# Substitutions in a nanobody against a DUF2288 family protein

Target, a DUF2288 family protein from Pleionea (possibly a single domain): MSSDNTPESVTDKLNLETAVVAWAEIERFFAKGQLYIVEQQQDLISTAARVSNDDKSFIEQQLNNKQLFLPTIDWVKQNCQTDTPFWAVVVAPFVFAQKK

Starting binder, a 116-residue nanobody: QVQLVESGGGLVRTGGSLRLSCAASGSLSWDYDMKWYRQAPGLQREWIATILRNGFIFYASSVEGRFTGSRENEETVYLYLNNLEPEDTAVYYCEVRDNASDAGYWGQGTQVTVSS

Computed backbone of the complex, before any changes:
């Protein structure tokens, strides 16, 4: 029996708070260095949950492996147009996004 | 079916304020993203704000600092328009997508006219 305080319960909550947004809607967070990209094969909600729980070793591993990254201008030029859709979740002050 | 009704538009002078509302009704599924757009005559529809279910809001740079969104509940959002300028003249629309049907719904819009 799962309890309400499990990682699954946190993940379920964040999954309900995830939105589909266009690049234009999150571009300002990129400009402020507050946008992280979650690599396509990673789980956006699991990553956000680990960040919310301040799991420093997981975050460091993801950053070192480029599974989580601050996008560069070149990455944006190659991957983003105004209407490019992303899954996004907010773990303030950061936005975590994954190309849809 | 989902029905959207925008309201609160009107004629105001430059520097004035309005509150727009968008109410969704009907058979709603769980996960709606509610968004505001506007369209001036002869122009393409412009995204202006996205209001997440948890109350966090993304704004277009053109309106940030002047417009403020809020979510009253899962079916109703507001958009406060402050310091209005003639270029804000447009029909304002809300959009919601029903995740169950993967359909987008738009209201008929509410006219905002800003005079000098």
């Amino acid at each position: 029996m799962s309890s309400d305080n499990t990682p699954e319960s946190v993940t379920d909550k964040l999954n309900l708070e995830t939105a589909v947004v266009a690049w234009a809607e999150i571009e300002r967070f990129f400009a402020k260095g507050q946008l992280y990209i979650v690599e396509q094969q990673q789980d956006l909600i699991s990553t956000a949950a680990r960040v919310s729980n301040d799991d420093k070793s997981f975050i460091e591993q993801q950053l070192n492996n480029k599974q989580l990254f601050l996008p560069t201008i070149d990455w944006v030029k190659q991957n983003c147009q105004t209407d490019t859709p992303f899954w996004a979740v907010v773990v303030a002050p950061f936005v975590f996004a994954q190309k849809k | 079916q989902v029905q959207l009704v925008e309201s609160g538009g009107g004629l105001v002078r430059t520097g004035g304020s309005l509150r727009l509302s968008c109410a969704a009704s009907g058979s709603l599924s769980w996960d709606y993203d509610m968004k505001w757009y506007r369209q001036a005559p002869g122009l393409q529809r412009e995204w202006i704000a996205t209001i997440l279910r948890n109350g966090f809001i993304f704004y277009a740079s053109s309106v940030e600092g002047r417009f403020t969104g809020s979510r009253e509940n899962e079916e109703t959002v507001y958009l406060y328009l402050n310091n209005l300028e003639p270029e804000d003249t447009a029909v304002y629309y809300c959009e919601v997508r029903d995740n169950a049907s993967d359909a987008g719904y738009w209201g008929q819009g509410t006219q905002v006219t800003v005079s000098s």

The target site comprised helical residues (Asp12, Asn15 to Glu17, Glu25, Ile26, Arg28, Phe29), strand residues (Ala19 to Ala22, Trp87, Ala88, Val90, Val95) and the loop residues Thr18 and Lys100. Numbering is sequential along each chain and follows no antibody scheme.

All structures and binding changes came from computational prediction, and none was measured. Each mutant was built on and compared with the working design, the best so far. At first this was the starting nanobody, which could not be placed reliably on the target.

## L52H and R53S

The CDR2 pair L52H and R53S underperformed in silico and was dropped. It exchanged a hydrophobic side chain and a charged one for smaller or more polar groups, but neither complex was reliable enough to explain the result.

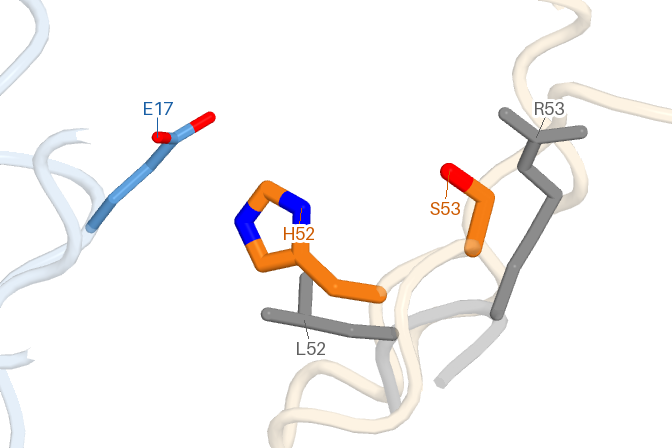
L52H and R53S near target Glu17, with the old binder laid onto the new pose; old side chains are gray, new ones orange and target residues blue. Here and below, any dashes link polar atoms that lie close in one sampled model; some don't hold up in repeat predictions, and the text doesn't count them.

## F56M

F56M, also in CDR2, gave a predicted loss and was discarded. A flexible thioether replaced an aromatic ring, and the binding mode remained too uncertain to assign contacts.

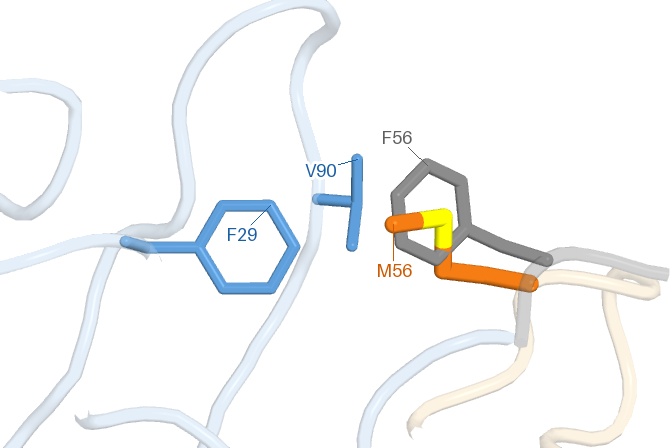
F56M with target Phe29 and Val90.

## D33L and F56Y

Together, D33L in CDR1 and F56Y were predicted to impair binding. One removed a charge and the other added a hydroxyl. Their effects could not be separated, the pose stayed unresolved, and neither was kept.

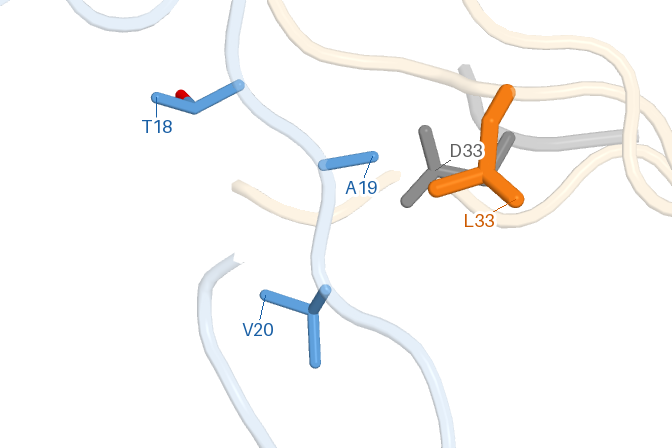
D33L with target Thr18, Ala19 and Val20.

## D31Y

D31Y in CDR1 outperformed the start in silico and became the working design. The nanobody now had a credible pose, yet Tyr31 made no consistent target contact. Removing a negative charge near a site with several acidic residues may have helped, though the contacts offered no explanation.

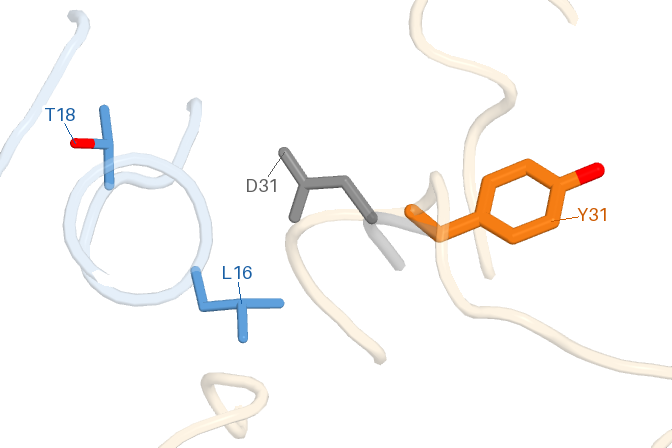
D31Y with target Leu16 and Thr18.

## K35N

With K35N, the modelled interface deteriorated sharply. Lys35 in CDR1 had formed a salt bridge with target Glu25 and a hydrogen bond to the target's Val20 backbone. Shorter, neutral asparagine probably could not serve both partners, and the pose became unreliable. Lys35 stayed.

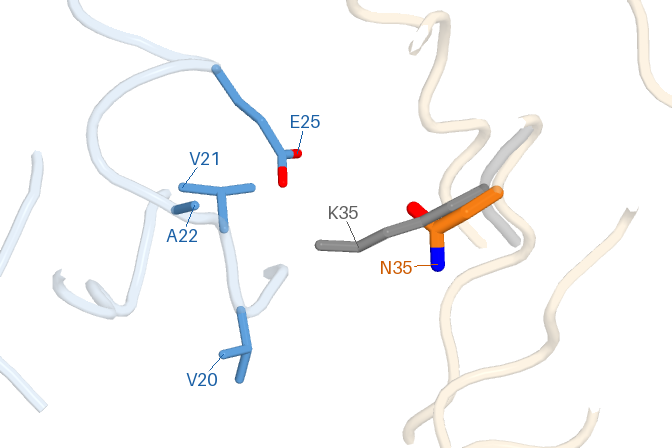
K35N with target Val20, Val21, Ala22 and Glu25, the mutant laid onto the earlier design's pose.

## S29D, F58W and Y59F

Combining S29D, F58W and Y59F left predicted binding essentially unchanged, and the mutant was set aside. CDR1 position 29 had no stable contact in either form. In CDR2, Phe58 had nestled against target Val21, Ile26, Phe29 and Val90, whereas Trp58 kept only Phe29 and hydrogen-bonded to the Glu25 backbone.

Phe59 made a backbone hydrogen bond to target Arg28, which Tyr59 had only grazed, and binder Asn99 gained a hydrogen bond to the target's Thr18 backbone. The new polar contacts may have offset the lost packing.

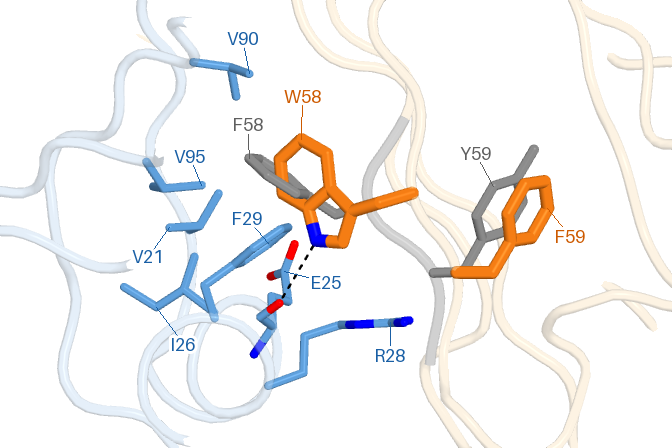
F58W and Y59F with target Val21, Glu25, Ile26, Arg28, Phe29, Val90 and Val95.

## L52F

L52F brought a predicted gain and was carried forward. Leu52 had rested on target Ala19 alone, while Phe52 also reached Thr18 and Val90. The broader ring probably covered this largely nonpolar surface more fully.

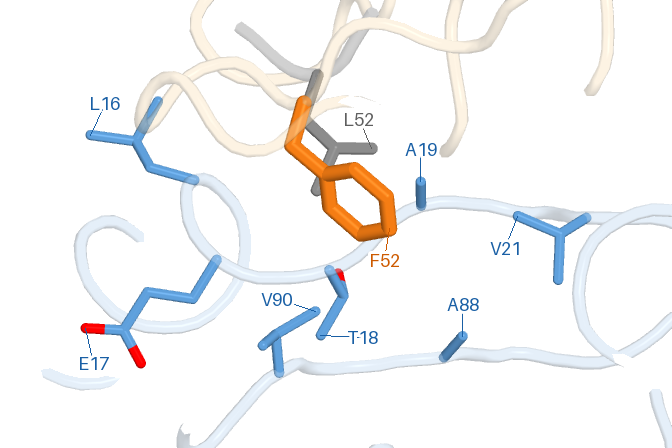
L52F with target Thr18, Ala19, Val90 and neighboring residues.

## W30S

The CDR1 substitution W30S was predicted to improve binding and was adopted. Trp30 had lain against target Leu16, which Ser30 only brushed, and binder Arg53 lost its packing on Leu16 too. Reduced contact did not account for the gain; perhaps the bulky indole had hindered the loop's fit.

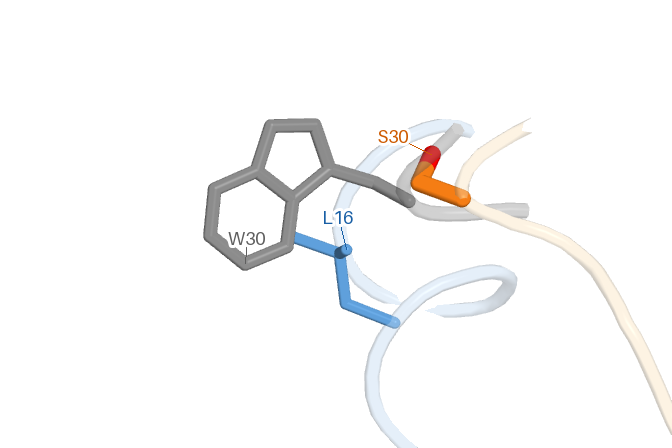
W30S with target Leu16.

## D33V

D33V made no appreciable difference in silico and was not kept. Val33 preserved the packing on target Ala19 but could not make Asp33's hydrogen bond to the Val20 backbone. Binder Lys35 gained packing on target Glu25. Shedding a charge at the interface may have compensated for the missing bond.

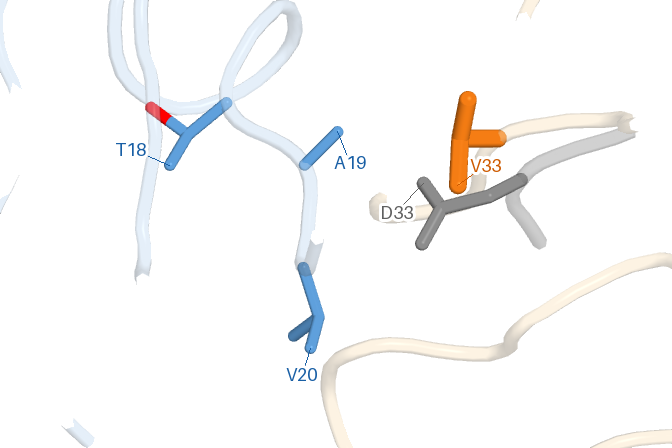
D33V with target Thr18, Ala19 and Val20.

## S30R

Predicted binding held level with S30R, so Ser30 remained. Like serine, arginine only skimmed target Leu16, suggesting room for a long, flexible side chain but little for it to grip.

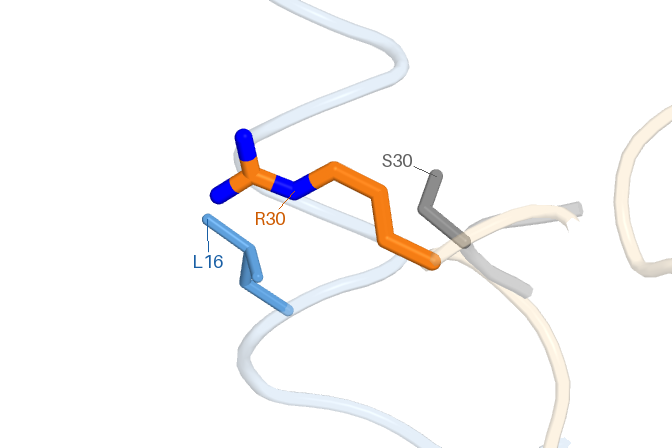
S30R with target Leu16.

## Y31N

Y31N was neutral in silico and was passed over. Tyr31, by now packed against target Asn15, gave way to an asparagine that lightly touched Thr18 and Trp87. Binder Lys35 again gained packing on target Glu25. The aromatic ring therefore seemed dispensable, consistent with the earlier gain coming from removal of aspartate.

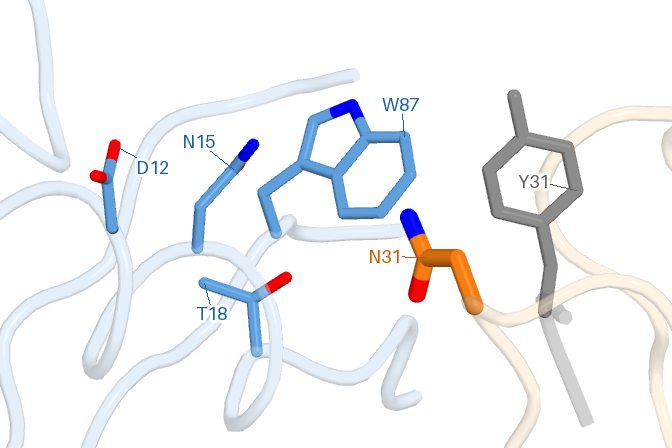
Y31N with target Asp12, Asn15, Thr18 and Trp87.

## D33T

The modelled interface improved with D33T, which entered the working design. Thr33 kept both of Asp33's contacts, the packing on target Ala19 and the hydrogen bond to the Val20 backbone. Threonine resembles valine in shape but carries a hydroxyl, so it plausibly supplied the bond without the cost of burying a charge.

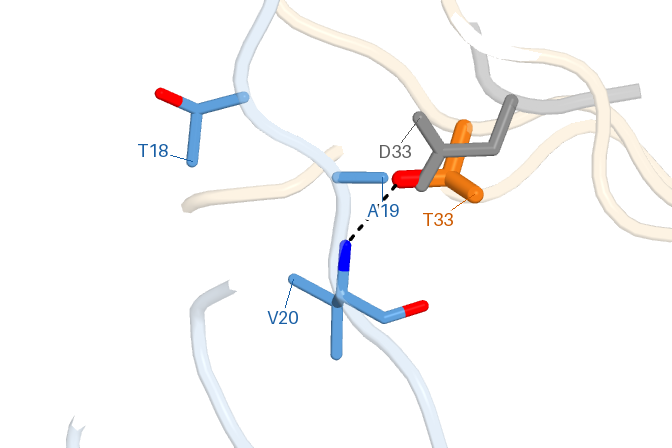
D33T with target Thr18, Ala19 and Val20.

## Y59I and A103V

Y59I paired with A103V outperformed the working design in silico, and both were retained. Ile59 had only marginal contact with target Arg28, as Tyr59 had, and CDR3 position 103 made no lasting contact before or after. Binder Asp102 even lost its salt bridge to target Lys100. The contacts left the gain unexplained, and neither substitution could be credited alone.

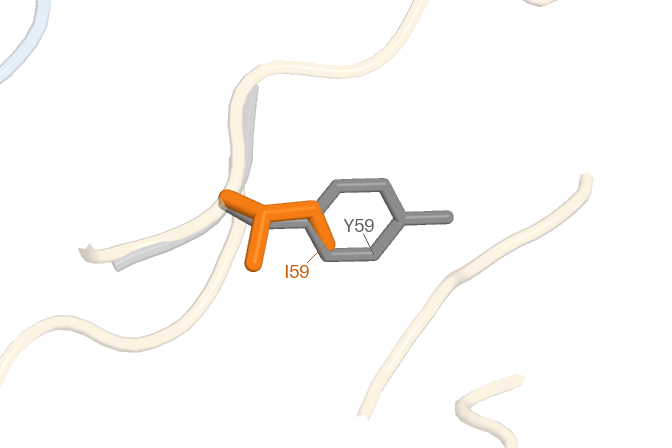
Y59I, with no target residue close enough to be drawn.

## S30R, F56L and I59T

S30R, F56L and I59T jointly produced a predicted gain and were all adopted. Arg30 grazed target Asp12 as well as Leu16, and Leu56 took over Phe56's packing on Val90. Thr59 formed a backbone hydrogen bond to target Arg28, while binder Phe58 lost contact with Val21.

The new bond may have contributed, although a backbone bond does not require threonine and one had also appeared with Phe59. S30R alone had been neutral earlier, and this mutant isolated none of the three.

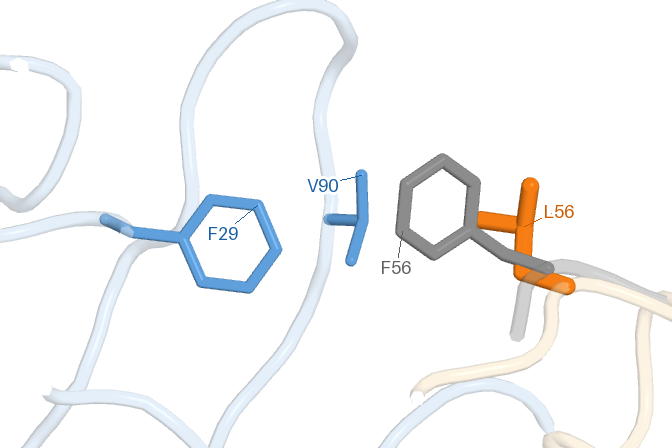
F56L with target Phe29 and Val90.

## Y31R and N99S

Y31R with N99S caused a large predicted loss and was rejected. Tyr31 had packed on target Asn15 and Leu16, whereas Arg31 made only glancing contact with Asn15 and Trp87. In CDR3, Asn99 had hydrogen-bonded to the target's Thr18 backbone, packed on Val20 and Trp87, and made a backbone hydrogen bond to Lys100. Ser99 retained only the Trp87 packing. Since position 31 had tolerated asparagine, the shortened residue 99 was the likelier cause, but arginine could not be excluded.

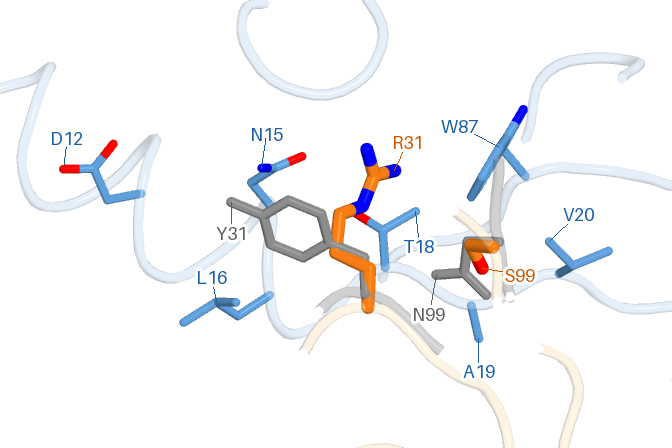
N99S and Y31R with target Asn15, Leu16, Thr18, Val20 and Trp87.

## R53V

R53V underperformed in silico and was dropped. Arg53 had regained its packing on target Leu16; Val53 kept that contact, and binder Arg30 now packed there too. These contacts did not explain the loss. Arginine's charge may have suited the nearby target Glu17, although no salt bridge was seen.

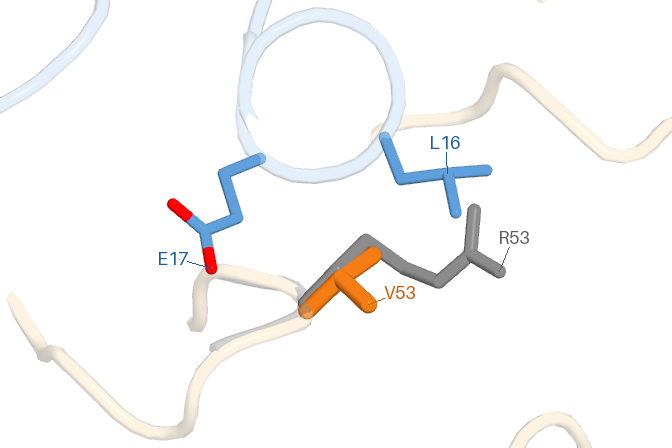
R53V with target Leu16 and Glu17.

## R53Y

R53Y was predicted to impair binding severely, so Arg53 stayed. Tyr53 also packed on target Leu16, again joined by binder Arg30. With both a small and a large neutral replacement faring worse, arginine's charge or flexibility appeared to matter more than packing alone.

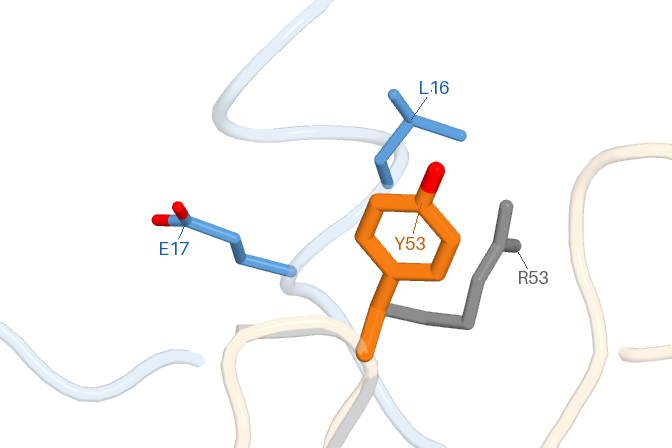
R53Y with target Leu16 and Glu17.

## R30F, N99A and D102E

R30F, N99A and D102E together led to a steep predicted loss and were discarded. No dependable pose remained. Beforehand, Arg30 had brushed target Asp12 and Leu16, Asn99 had engaged Thr18, Val20, Trp87 and Lys100, and Asp102 had recovered its salt bridge to Lys100. Losing the Asn99 amide was a plausible cause, but returning an aromatic ring to position 30 or lengthening the acid at 102 could also have contributed.

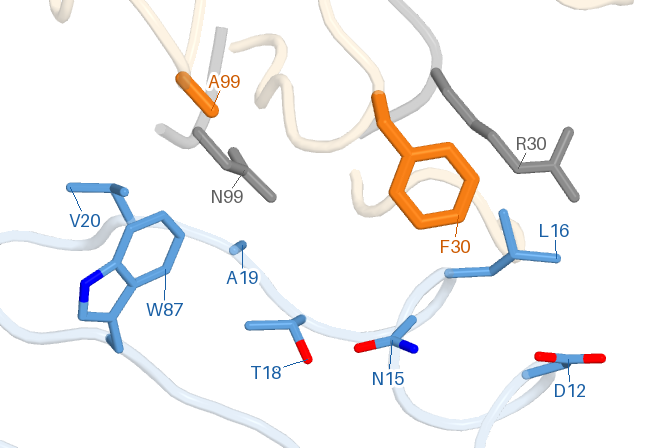
N99A and R30F with target Asp12, Leu16, Thr18, Val20 and Trp87.

## The final design and what the target favored

The best design came from the S30R, F56L and I59T mutant: QVQLVESGGGLVRTGGSLRLSCAASGSLSRYYTMKWYRQAPGLQREWIATIFRNGLIFTASSVEGRFTGSRENEETVYLYLNNLEPEDTAVYYCEVRDNASDVGYWGQGTQVTVSS

Relative to the start, it carried W30R, D31Y, D33T, L52F, F56L, Y59T and A103V. It far outperformed the start in silico, with a confidently modelled interface.

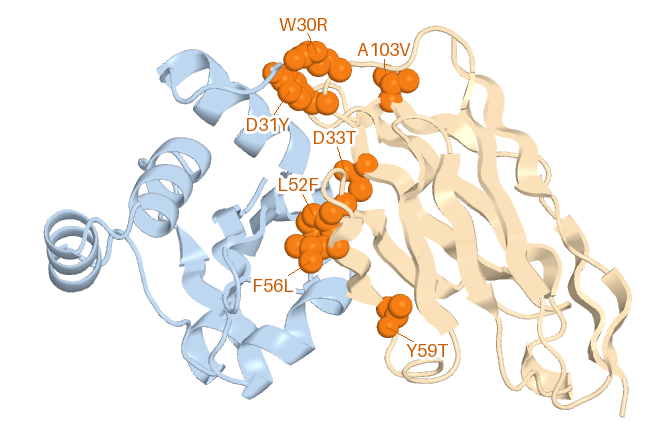
The final complex, with the target pale blue, the binder pale orange and side chains that differ from the start shown as orange spheres.

The predictions favored polar partners for the target backbone at Thr18 and Val20: Asn99 for the former, and a small, neutral Thr33 alongside Lys35 for the latter. Lys35 also paired with target Glu25, which binder Trp47 and Thr50 contacted as well. Salt bridges from binder Glu64 to target Arg28 and from Asp102 to Lys100 completed the charge pairing, though neither was tested alone.

On the target's nonpolar surface, the models favored an aromatic Phe52 over Ala19 and Val90. Binder Leu56 also covered Val90, and Phe58 lay against Ile26, Phe29, Val90 and Val95. Near target Leu16, they favored arginine at binder position 53, serine or arginine at 30, and neutral tyrosine or asparagine at 31.

The predictions argued against tryptophan at 30, aspartate at 31, neutral replacements for Arg53 and shortening Lys35. Shrinking Asn99 also looked best avoided, although that was only tried alongside other substitutions.